# Reshaping an antibody interface with a DUF309 protein

The antibody covered a largely helical surface of its target, a DUF309 domain-containing protein from Bacillales. Its light chain lay over aromatic and aliphatic side chains, while its heavy chain reached across a patch rich in lysine and arginine.

Target sequence: MQERYPEQYLQFLKKFNQREFYDCHDLLEDIWMEQKTNKFLQGLLQMAVGLYHLECGNIKGARWMFTNAHKYLRAYSPQYWDLSVDEVLSYLEKCLQALPSSEKIPYDEVEKLDFPYQTFQLITEGNTDEGQ

Starting antibody Fv: VH: QVQLVQSGAEVKKPGSSVKVSCKASGGSISRDAIHWVRQAPGQGLEWMGGIEVYLGVIDYNQRFKGRVTITADESTSTAYMELSSLRSEDTAVYYCARESPDPDLPGVLDYWGQGTLVTVSS VL: DIVMTQTPLSLSVTPGQPASISCRSSQSVMDIFGDTYLHWYLQKPGQSPQLLIYFVSNRFSGVPDRFSGSGSGTDFTLKISRVEAEDVGVYYCMQSYMFSQTFGQGTKLEIK

Folding the sequences together gives this model.
């Protein structure tokens, strides 16, 4: 394994970009058991779990997860494991601003939210001209 | 070491409001969460609410039914708690406490202010 | 709201003897990562509360090793292996799951 980061990290990003936030939760056992001191991974997982809470109408849980994700991830700004952490932090701030003020909403009200969803791509090593 | 310095004791009449300040000494509160906890004479600790300062995320204890307002001013490194429509049972010592900025310690109140006695005389 | 229930509410201990305080939460305070948001504070006479134990069993910096915390599920315990005069005060358990916080009623420890 010459990669700088575990395969599960790539699987997490794929599931996240597909909006399969419950499946991101399932990846916890593989990633967390090998990397449980890694607060970068925990922050990314908290972001996904926050979106899962939102989809269940649990606004208090979503708010708490997004807040903790931001707290963990800001230590890795501006970039870590080929991911723009500043972009993720900005997204978390948008999520927090878009949340309703209540603690819980019915499922049918979740479907009416114009909630910001975003994907994340790694900064490729194939960036041309060797970067300077 | 972080120090949280609170405003001085106040005597208030029923129906009025009080605003207690909490200033971080030797640093900024911009990366902190600040919580407010009160203690009536001879009683236990009661959480009133808290603010995550950078993100502006605020939560309140529902027992205060909208009478509490928590704010922060990053430029002065000061958090505030305002309690309105005061009653005699609001006589208490009001504490601010910092939630650790350490990502390994979310939800841990590691440093507390000295407390502010608010007396509501009826 | 998560209710925290302490027992006993008052404790009188001969110096050098052990002390034990129980705390029960009305529901789980553990997150999906296995972190249990249960903490212990001591308020000495005339002082602000101070952190003793965080996340069930971790001693905060400067806390003597005669203090230990344990527990699982909804049942938690603070132990003092040998009580000293400076341990007098009121002990609170506290949960901080989902940002909101709840303290137990407090346990007053006195030397007899």
């Amino acid at each position: 394994m010459q990669e700088r980061y575990p395969e599960q990290y790539l699987q997490f990003l794929k599931k996240f970009n597909q909006r399969e936030f419950y499946d991101c939760h399932d990846l916890l056992e593989d990633i967390w058991m090998e990397q449980k001191t890694n607060k970068f991974l925990q922050g990314l997982l908290q972001m996904a779990v926050g979106l899962y809470h939102l989809e269940c109408g649990n606004i208090k849980g979503a708010r708490w997860m997004f807040t903790n994700a931001h707290k963990y991830l800001r230590a890795y700004s501006p970039q870590y494991w080929d991911l723009s952490v500043d972009e993720v932090l900005s997204y978390l701030e948008k999520c927090l601003q878009a949340l309703p003020s209540s603690e819980k909403i019915p499922y049918d009200e979740v479907e009416k939210l114009d909630f910001p969803y975003q994907t994340f791509q790694l900064i490729t090593e194939g960036n041309t001209d060797e970067g300077q | 070491q972080v120090q949280l310095v609170q405003s001085g004791a106040e005597v208030k009449k029923p129906g009025s409001s009080v605003k207690v300040s909490c200033k971080a000494s030797g640093g900024s509160i911009s990366r902190d969460a600040i919580h407010w906890v009160r203690q009536a004479p001879g009683q236990g600790l009661e959480w009133m609410g808290g603010i995550e300062v950078y993100l502006g995320v605020i939560d309140y204890n529902q027992r205060f039914k909208g009478r509490v307002t928590i704010t922060a001013d990053e430029s002065t490194s000061t958090a505030y708690m305002e309690l309105s429509s005061l009653r005699s049972e609001d006589t208490a010592v009001y504490y601010c406490a910092r939630e650790s900025p350490d990502p390994d310690l979310p939800g841990v109140l590691d440093y507390w202010g000295q407390g502010t006695l608010v007396t509501v005389s009826s | 709201d998560i209710v925290m229930t302490q027992t006993p509410l008052s404790l009188s201990v001969t110096p050098g003897q052990p002390a034990s305080i129980s705390c029960r939460s009305s529901q789980s305070v553990m997150d999906i990562f296995g972190d249990t948001y249960l903490h212990w504070y001591l308020q000495k006479p005339g002082q602000s509360p101070q952190l003793l134990i965080y996340f069930v069993s971790n001693r905060f910096s400067g806390v003597p090793d005669r203090f230990s915390g344990s527990g699982s599920g909804t049942d938690f315990t603070l132990k003092i292996s040998r009580v000293e005069a400076e341990d007098v005060g009121v002990y609170y358990c506290m949960q901080s799951y989902m940002f909101s916080q709840t303290f137990g009623q407090g346990t007053k420890l006195e030397i007899k």

All structures were computed, and every statement about binding is a prediction from a modeled interface, not a measurement. Residues are numbered sequentially along each chain. Each mutant was built on, and compared with, the best design so far, called the parent sequence.

## 1. Heavy-chain P101D and light-chain F99W

Together, heavy-chain P101D and light-chain F99W made the antibody more likely to bind, by the model. In CDR-L3, Phe99 had only grazed target Trp64, whereas the broader tryptophan ring packed against it. In CDR-H3, Asp101 lay near target Lys71 and Arg74 with little direct contact. Nearby, heavy-chain Tyr54 gained contact with target Arg74, and heavy-chain Pro103 with target Lys39. This mutant could not separate the two changes, and both were carried forward.

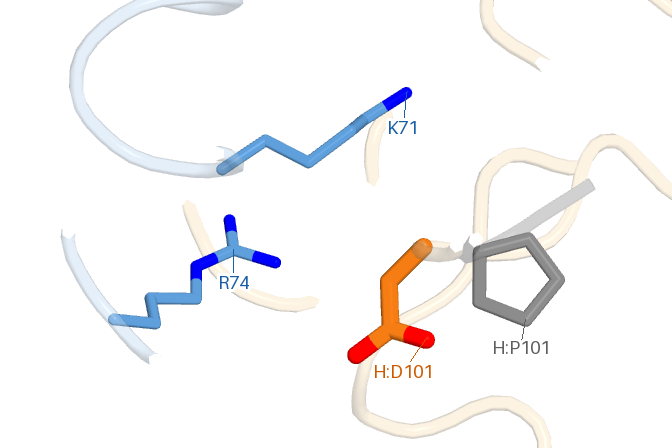
Heavy-chain P101D, with the old side chain in gray, the new one in orange, and target Lys71 and Arg74 in blue. Dashes in these pictures mark polar contacts in a single prediction; the text goes by what most predictions agree on, which may be fewer bonds.

## 2. Heavy-chain R31Y

Heavy-chain R31Y, in CDR-H1, was expected to help. Arg31 had made a backbone hydrogen bond to target Arg74, but it also brought two positive charges together. Tyrosine instead rested against Arg74, which traded a salt bridge with heavy-chain Glu52 for one with Asp101 and lost contact with heavy-chain Tyr54. Relief of charge repulsion plausibly contributed, and Tyr31 joined the parent sequence.

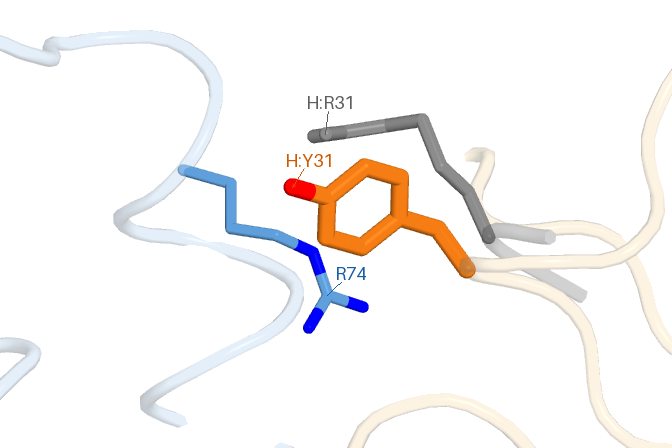
Heavy-chain R31Y beside target Arg74.

## 3. Light-chain F33Y

With light-chain F33Y, the model found binding far less likely. Phe33 of CDR-L1 had nestled among target Leu28, Trp32, Gln42, Leu45 and Gln46. Tyrosine kept all but Leu28, and light-chain Asp31 lost contact with target Trp64. This partly hydrophobic site probably accommodated the extra hydroxyl poorly, so phenylalanine stayed.

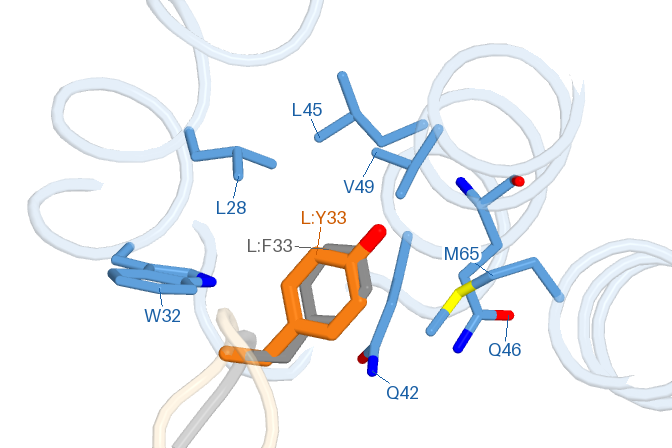
Light-chain F33Y among target Leu28, Trp32, Gln42, Leu45 and Gln46.

## 4. Heavy-chain D101P

Restoring the original proline through heavy-chain D101P was expected to hurt. The salt bridge to target Arg74 gave way to glancing contacts with Lys71 and Arg74. This reversal isolated one half of the first mutant and supported a contribution from Asp101 itself, at least with heavy-chain Tyr31 present. Aspartate was retained.

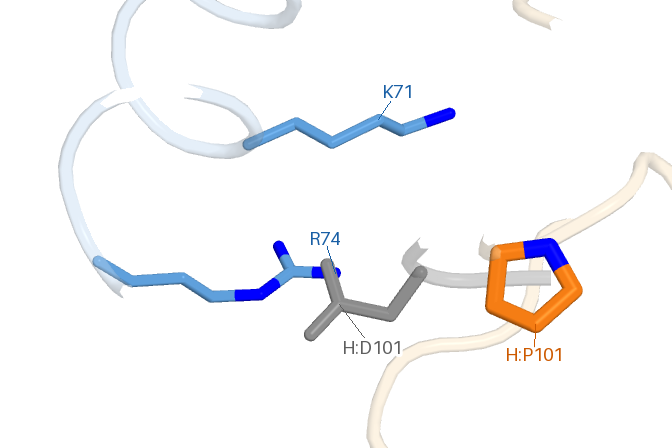
Heavy-chain D101P near target Lys71 and Arg74.

## 5. Light-chain D35I and S100P

The mutant carrying light-chain D35I and S100P was much less likely to bind, by the model. Position 35 only brushed the target with either side chain. Ser100, however, had hydrogen-bonded to target Lys60, and proline made no lasting contact. Although light-chain Trp99 gained a backbone hydrogen bond to Lys60, heavy-chain Pro103 lost one to target Tyr72. Removing the serine hydroxyl may have mattered, but neither change was tested alone, and neither was kept.

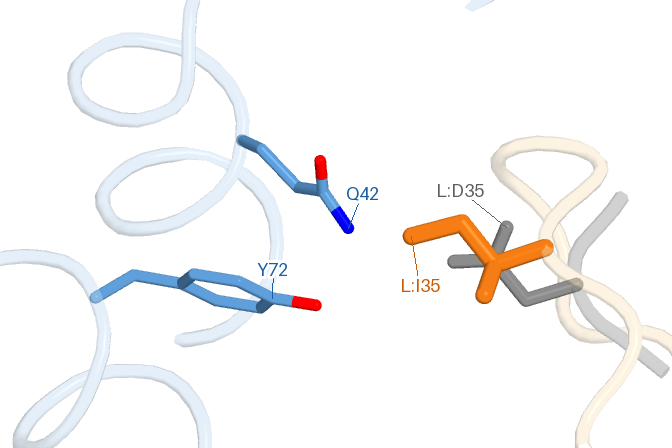
Light-chain D35I near target Gln42 and Tyr72.

## 6. Heavy-chain L55F

Heavy-chain L55F was expected to hurt badly. In CDR-H2, leucine had fitted against target Thr67, His70 and Leu96. Phenylalanine exchanged Thr67 for Glu93, while heavy-chain Tyr54 and Val57 lost their respective contacts with His70 and Leu96. The larger ring seemed to disturb its neighbors, and a new salt bridge from heavy-chain Asp59 to target Lys60 did not compensate. Leucine remained.

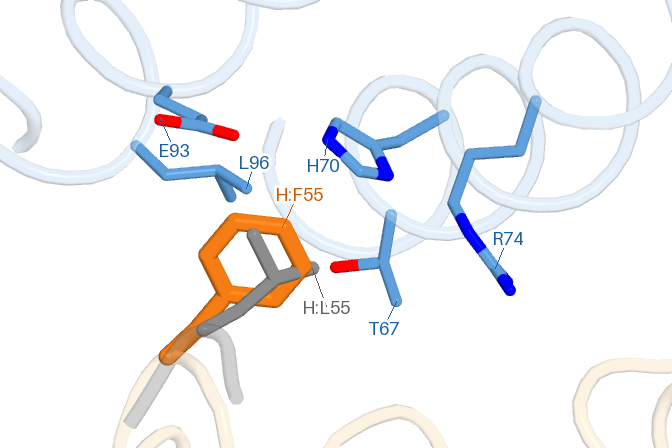
Heavy-chain L55F with target Thr67, His70, Glu93 and Leu96.

## 7. Light-chain Y97L

By the model, light-chain Y97L made binding less likely. Both side chains lay against target Trp64, though leucine lacked a flat aromatic face. Two heavy-chain interactions also disappeared: Tyr54 with target His70, and the Asp101 salt bridge to target Arg74. The cost may therefore have been partly indirect. Tyr97 was kept.

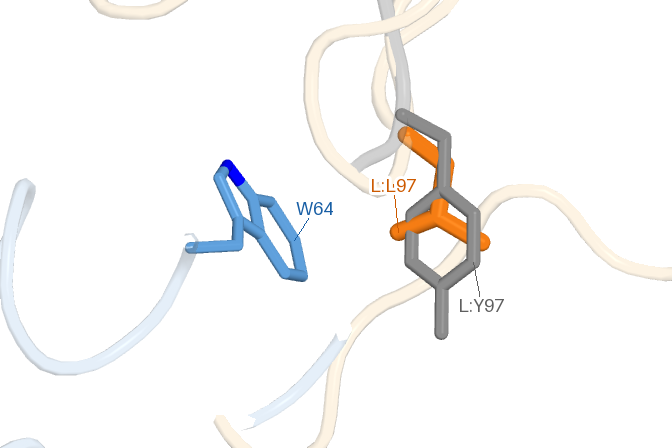
Light-chain Y97L beside target Trp64.

## 8. Light-chain G34R

Light-chain G34R was expected to make little difference. Arginine reached from CDR-L1 to target Trp32, where glycine had made no consistent contact. An added contact was thus not enough to improve the prediction, and the parent sequence stood.

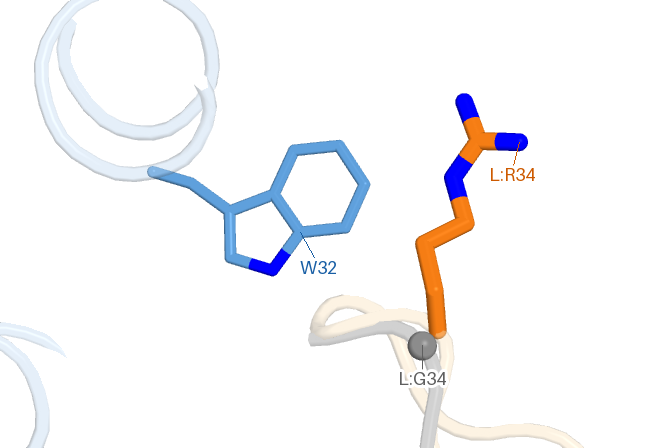
Light-chain G34R beside target Trp32.

## 9. Heavy-chain P106T

Heavy-chain P106T gave a mutant that was more likely to bind, by the model. Proline and threonine both merely skimmed target Asn68, Lys71 and Tyr72, so the contacts did not explain the gain. Releasing the proline's constraint on the CDR-H3 backbone was one possibility. Thr106 entered the parent sequence.

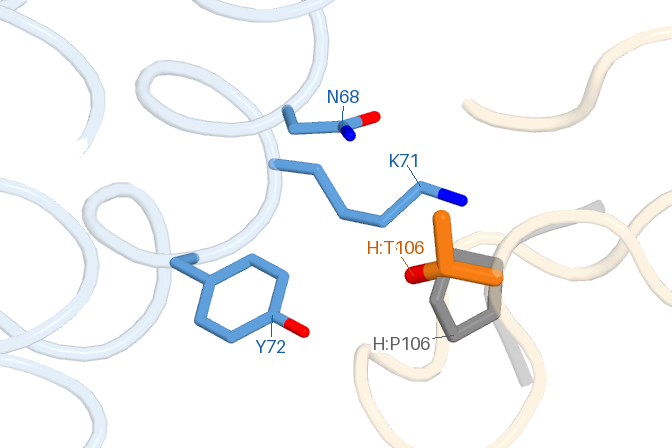
Heavy-chain P106T near target Asn68, Lys71 and Tyr72.

## 10. Light-chain W99V

Binding became far less likely in the model with light-chain W99V. Tryptophan had packed against target Trp64, and the small, branched valine probably could not replace that surface. The mutant could not be placed reliably on the target, however, leaving its contacts unknown. Trp99 stayed.

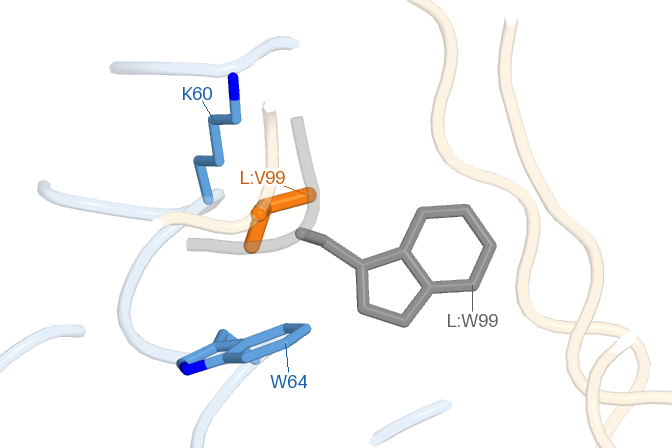
Light-chain W99V with target Lys60 and Trp64.

## 11. Heavy-chain T106Y and light-chain Y97V

Pairing heavy-chain T106Y with light-chain Y97V was expected to hurt greatly. Tyr106 pressed against target Lys71 and Tyr72, which threonine had hardly reached, but CDR-H3 lost a backbone hydrogen bond to Lys71 and both its packing and salt bridge with target Lys39. Meanwhile, Val97 lost contact with target Trp64. Crowding on one side, lost aromatic packing on the other, or both could have been responsible. The pair was dropped.

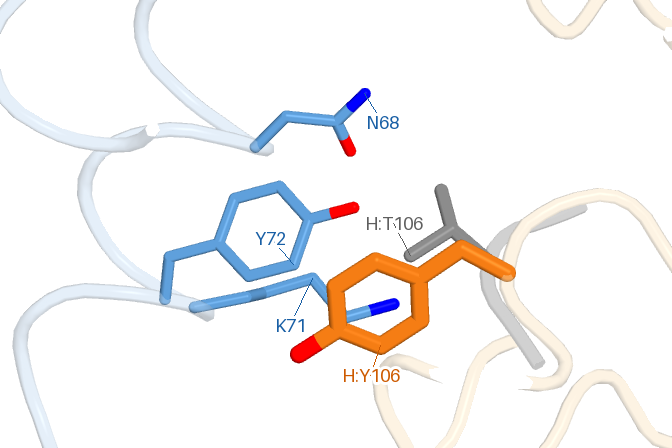
Heavy-chain T106Y near target Asn68, Lys71 and Tyr72.

## 12. Heavy-chain S100G and light-chain M98G

Heavy-chain S100G with light-chain M98G left the antibody about as likely to bind, by the model. Gly100 preserved the backbone hydrogen bond to target Lys71, which needed no serine side chain. Gly98 gave up methionine's packing on target Gly61 and Trp64, suggesting that it was dispensable or offset, perhaps by a new contact between heavy-chain Tyr54 and target Glu93. Neither change was adopted.

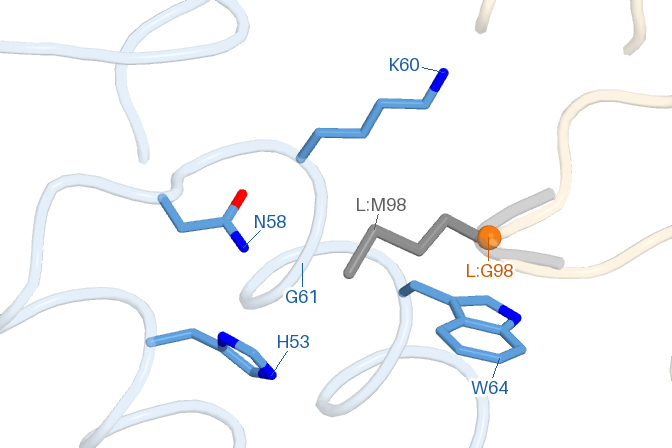
Light-chain M98G near target Lys60, Gly61 and Trp64.

## 13. Heavy-chain D104W and light-chain Y37F

The combination of heavy-chain D104W and light-chain Y37F was expected to hurt. Trp104 leaned on target Thr37 and Lys39 but could not reproduce aspartate's salt bridge to that lysine. Phe37 lost tyrosine's contact with target Trp64, and light-chain Ile32 and Phe33 both let go of target Leu28. Either change could have caused the decline, and the parent sequence was unchanged.

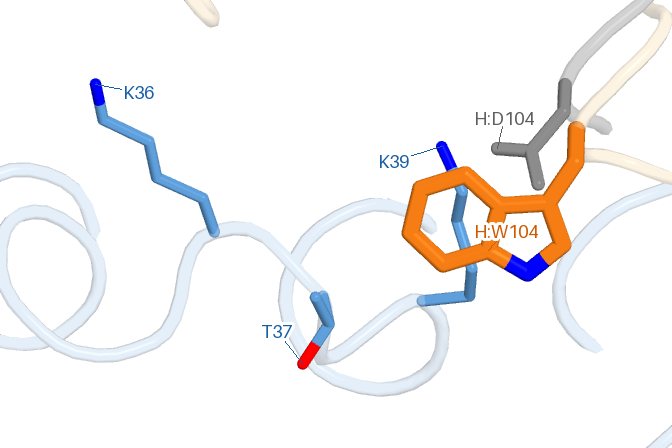
Heavy-chain D104W with target Lys36, Thr37 and Lys39.

## 14. Heavy-chain D59Y and light-chain M98F

The model judged heavy-chain D59Y with light-chain M98F much less likely to bind. Tyr59 removed a negative charge near target Glu103 and hydrogen-bonded to target Thr67. Phe98 kept methionine's contacts and added target Lys60. Yet light-chain Ser100 lost its hydrogen bond to Lys60, and light-chain Asp31 its contact with target Trp64. One or both rings may have displaced more useful interactions than they supplied. Both changes were discarded.

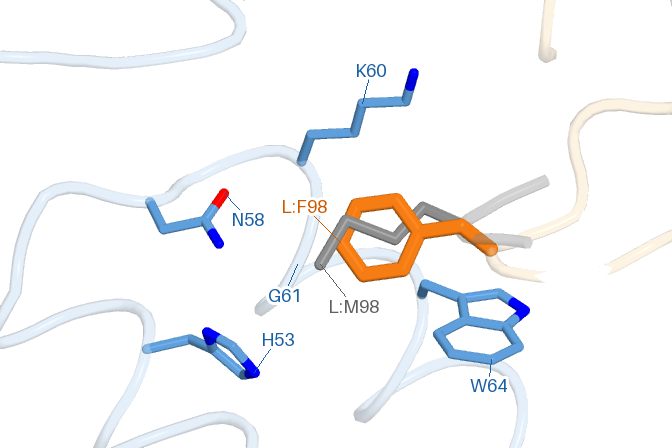
Light-chain M98F near target Lys60, Gly61 and Trp64.

## 15. Light-chain M98D

Light-chain M98D was expected neither to help nor to hurt appreciably. Aspartate touched target Lys60 and Trp64, where methionine had touched Gly61 and Trp64. Alongside the glycine mutant, this suggested that position 98 did not require a hydrophobic side chain. The parent sequence kept methionine.

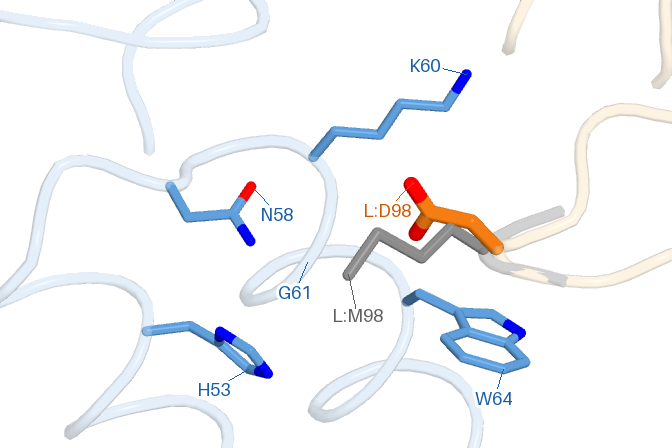
Light-chain M98D with target Lys60, Gly61 and Trp64.

## 16. Light-chain I32W and Y37V

With light-chain I32W and Y37V, the antibody was less likely to bind, by the model. The new tryptophan retained isoleucine's contact with target Val49 but exchanged Leu28 for His25. Target Trp64 lost its contacts with light-chain positions 37 and 31. Thinner packing around Trp64 was a plausible cause, although the added bulk at position 32 could not be excluded. Neither change was carried forward.

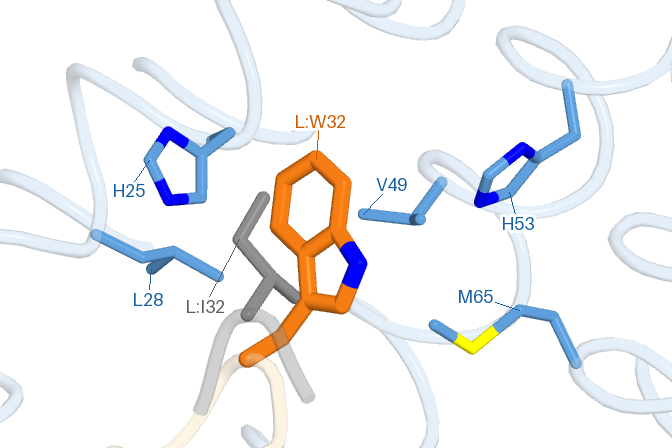
Light-chain I32W among target His25, Leu28 and Val49.

## The resulting design

The best design was mutant 9, carrying heavy-chain R31Y, P101D and P106T with light-chain F99W. By the model, it was far more likely to bind than the starting antibody, and its interface was predicted with confidence.

Final antibody Fv: VH: QVQLVQSGAEVKKPGSSVKVSCKASGGSISYDAIHWVRQAPGQGLEWMGGIEVYLGVIDYNQRFKGRVTITADESTSTAYMELSSLRSEDTAVYYCARESDDPDLTGVLDYWGQGTLVTVSS VL: DIVMTQTPLSLSVTPGQPASISCRSSQSVMDIFGDTYLHWYLQKPGQSPQLLIYFVSNRFSGVPDRFSGSGSGTDFTLKISRVEAEDVGVYYCMQSYMWSQTFGQGTKLEIK

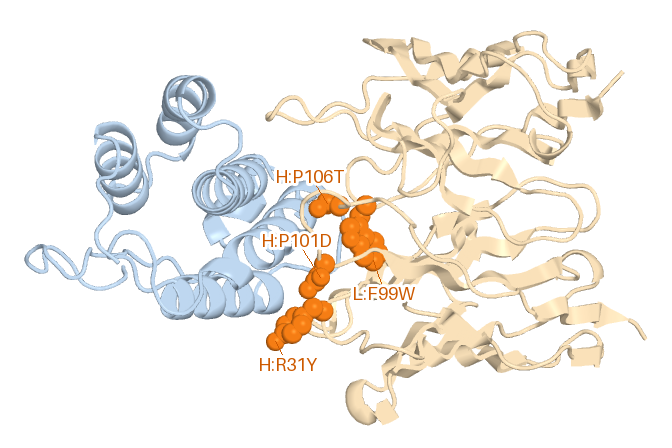
The final complex, with the target in pale blue, the antibody in pale orange, and side chains that differ from the start as orange spheres.

## What this target wants from a binder

On the light chain, the predictions favored aromatic side chains around target Trp64: Trp99, Tyr97 and probably Tyr37, which was changed only in pairs. They preferred phenylalanine to tyrosine at position 33, beside target Leu28 and Leu45. Both mutants that lost the hydrogen bond from light-chain Ser100 to target Lys60 fared poorly, whereas light-chain positions 34 and 98 tolerated some variation.

On the heavy chain, the predictions favored complementing the target's positive charges, with Asp101 and an uncharged Tyr31 at target Arg74. Heavy-chain Glu99 and Asp104 likewise paired with target Lys71 and Lys39, though their contributions were not isolated. Leucine suited heavy-chain position 55, and threonine was preferred to proline at 106.

The predictions argued against placing a positive charge beside target Arg74, shrinking the aromatic rings around target Trp64, or adding bulk at the expense of neighboring contacts.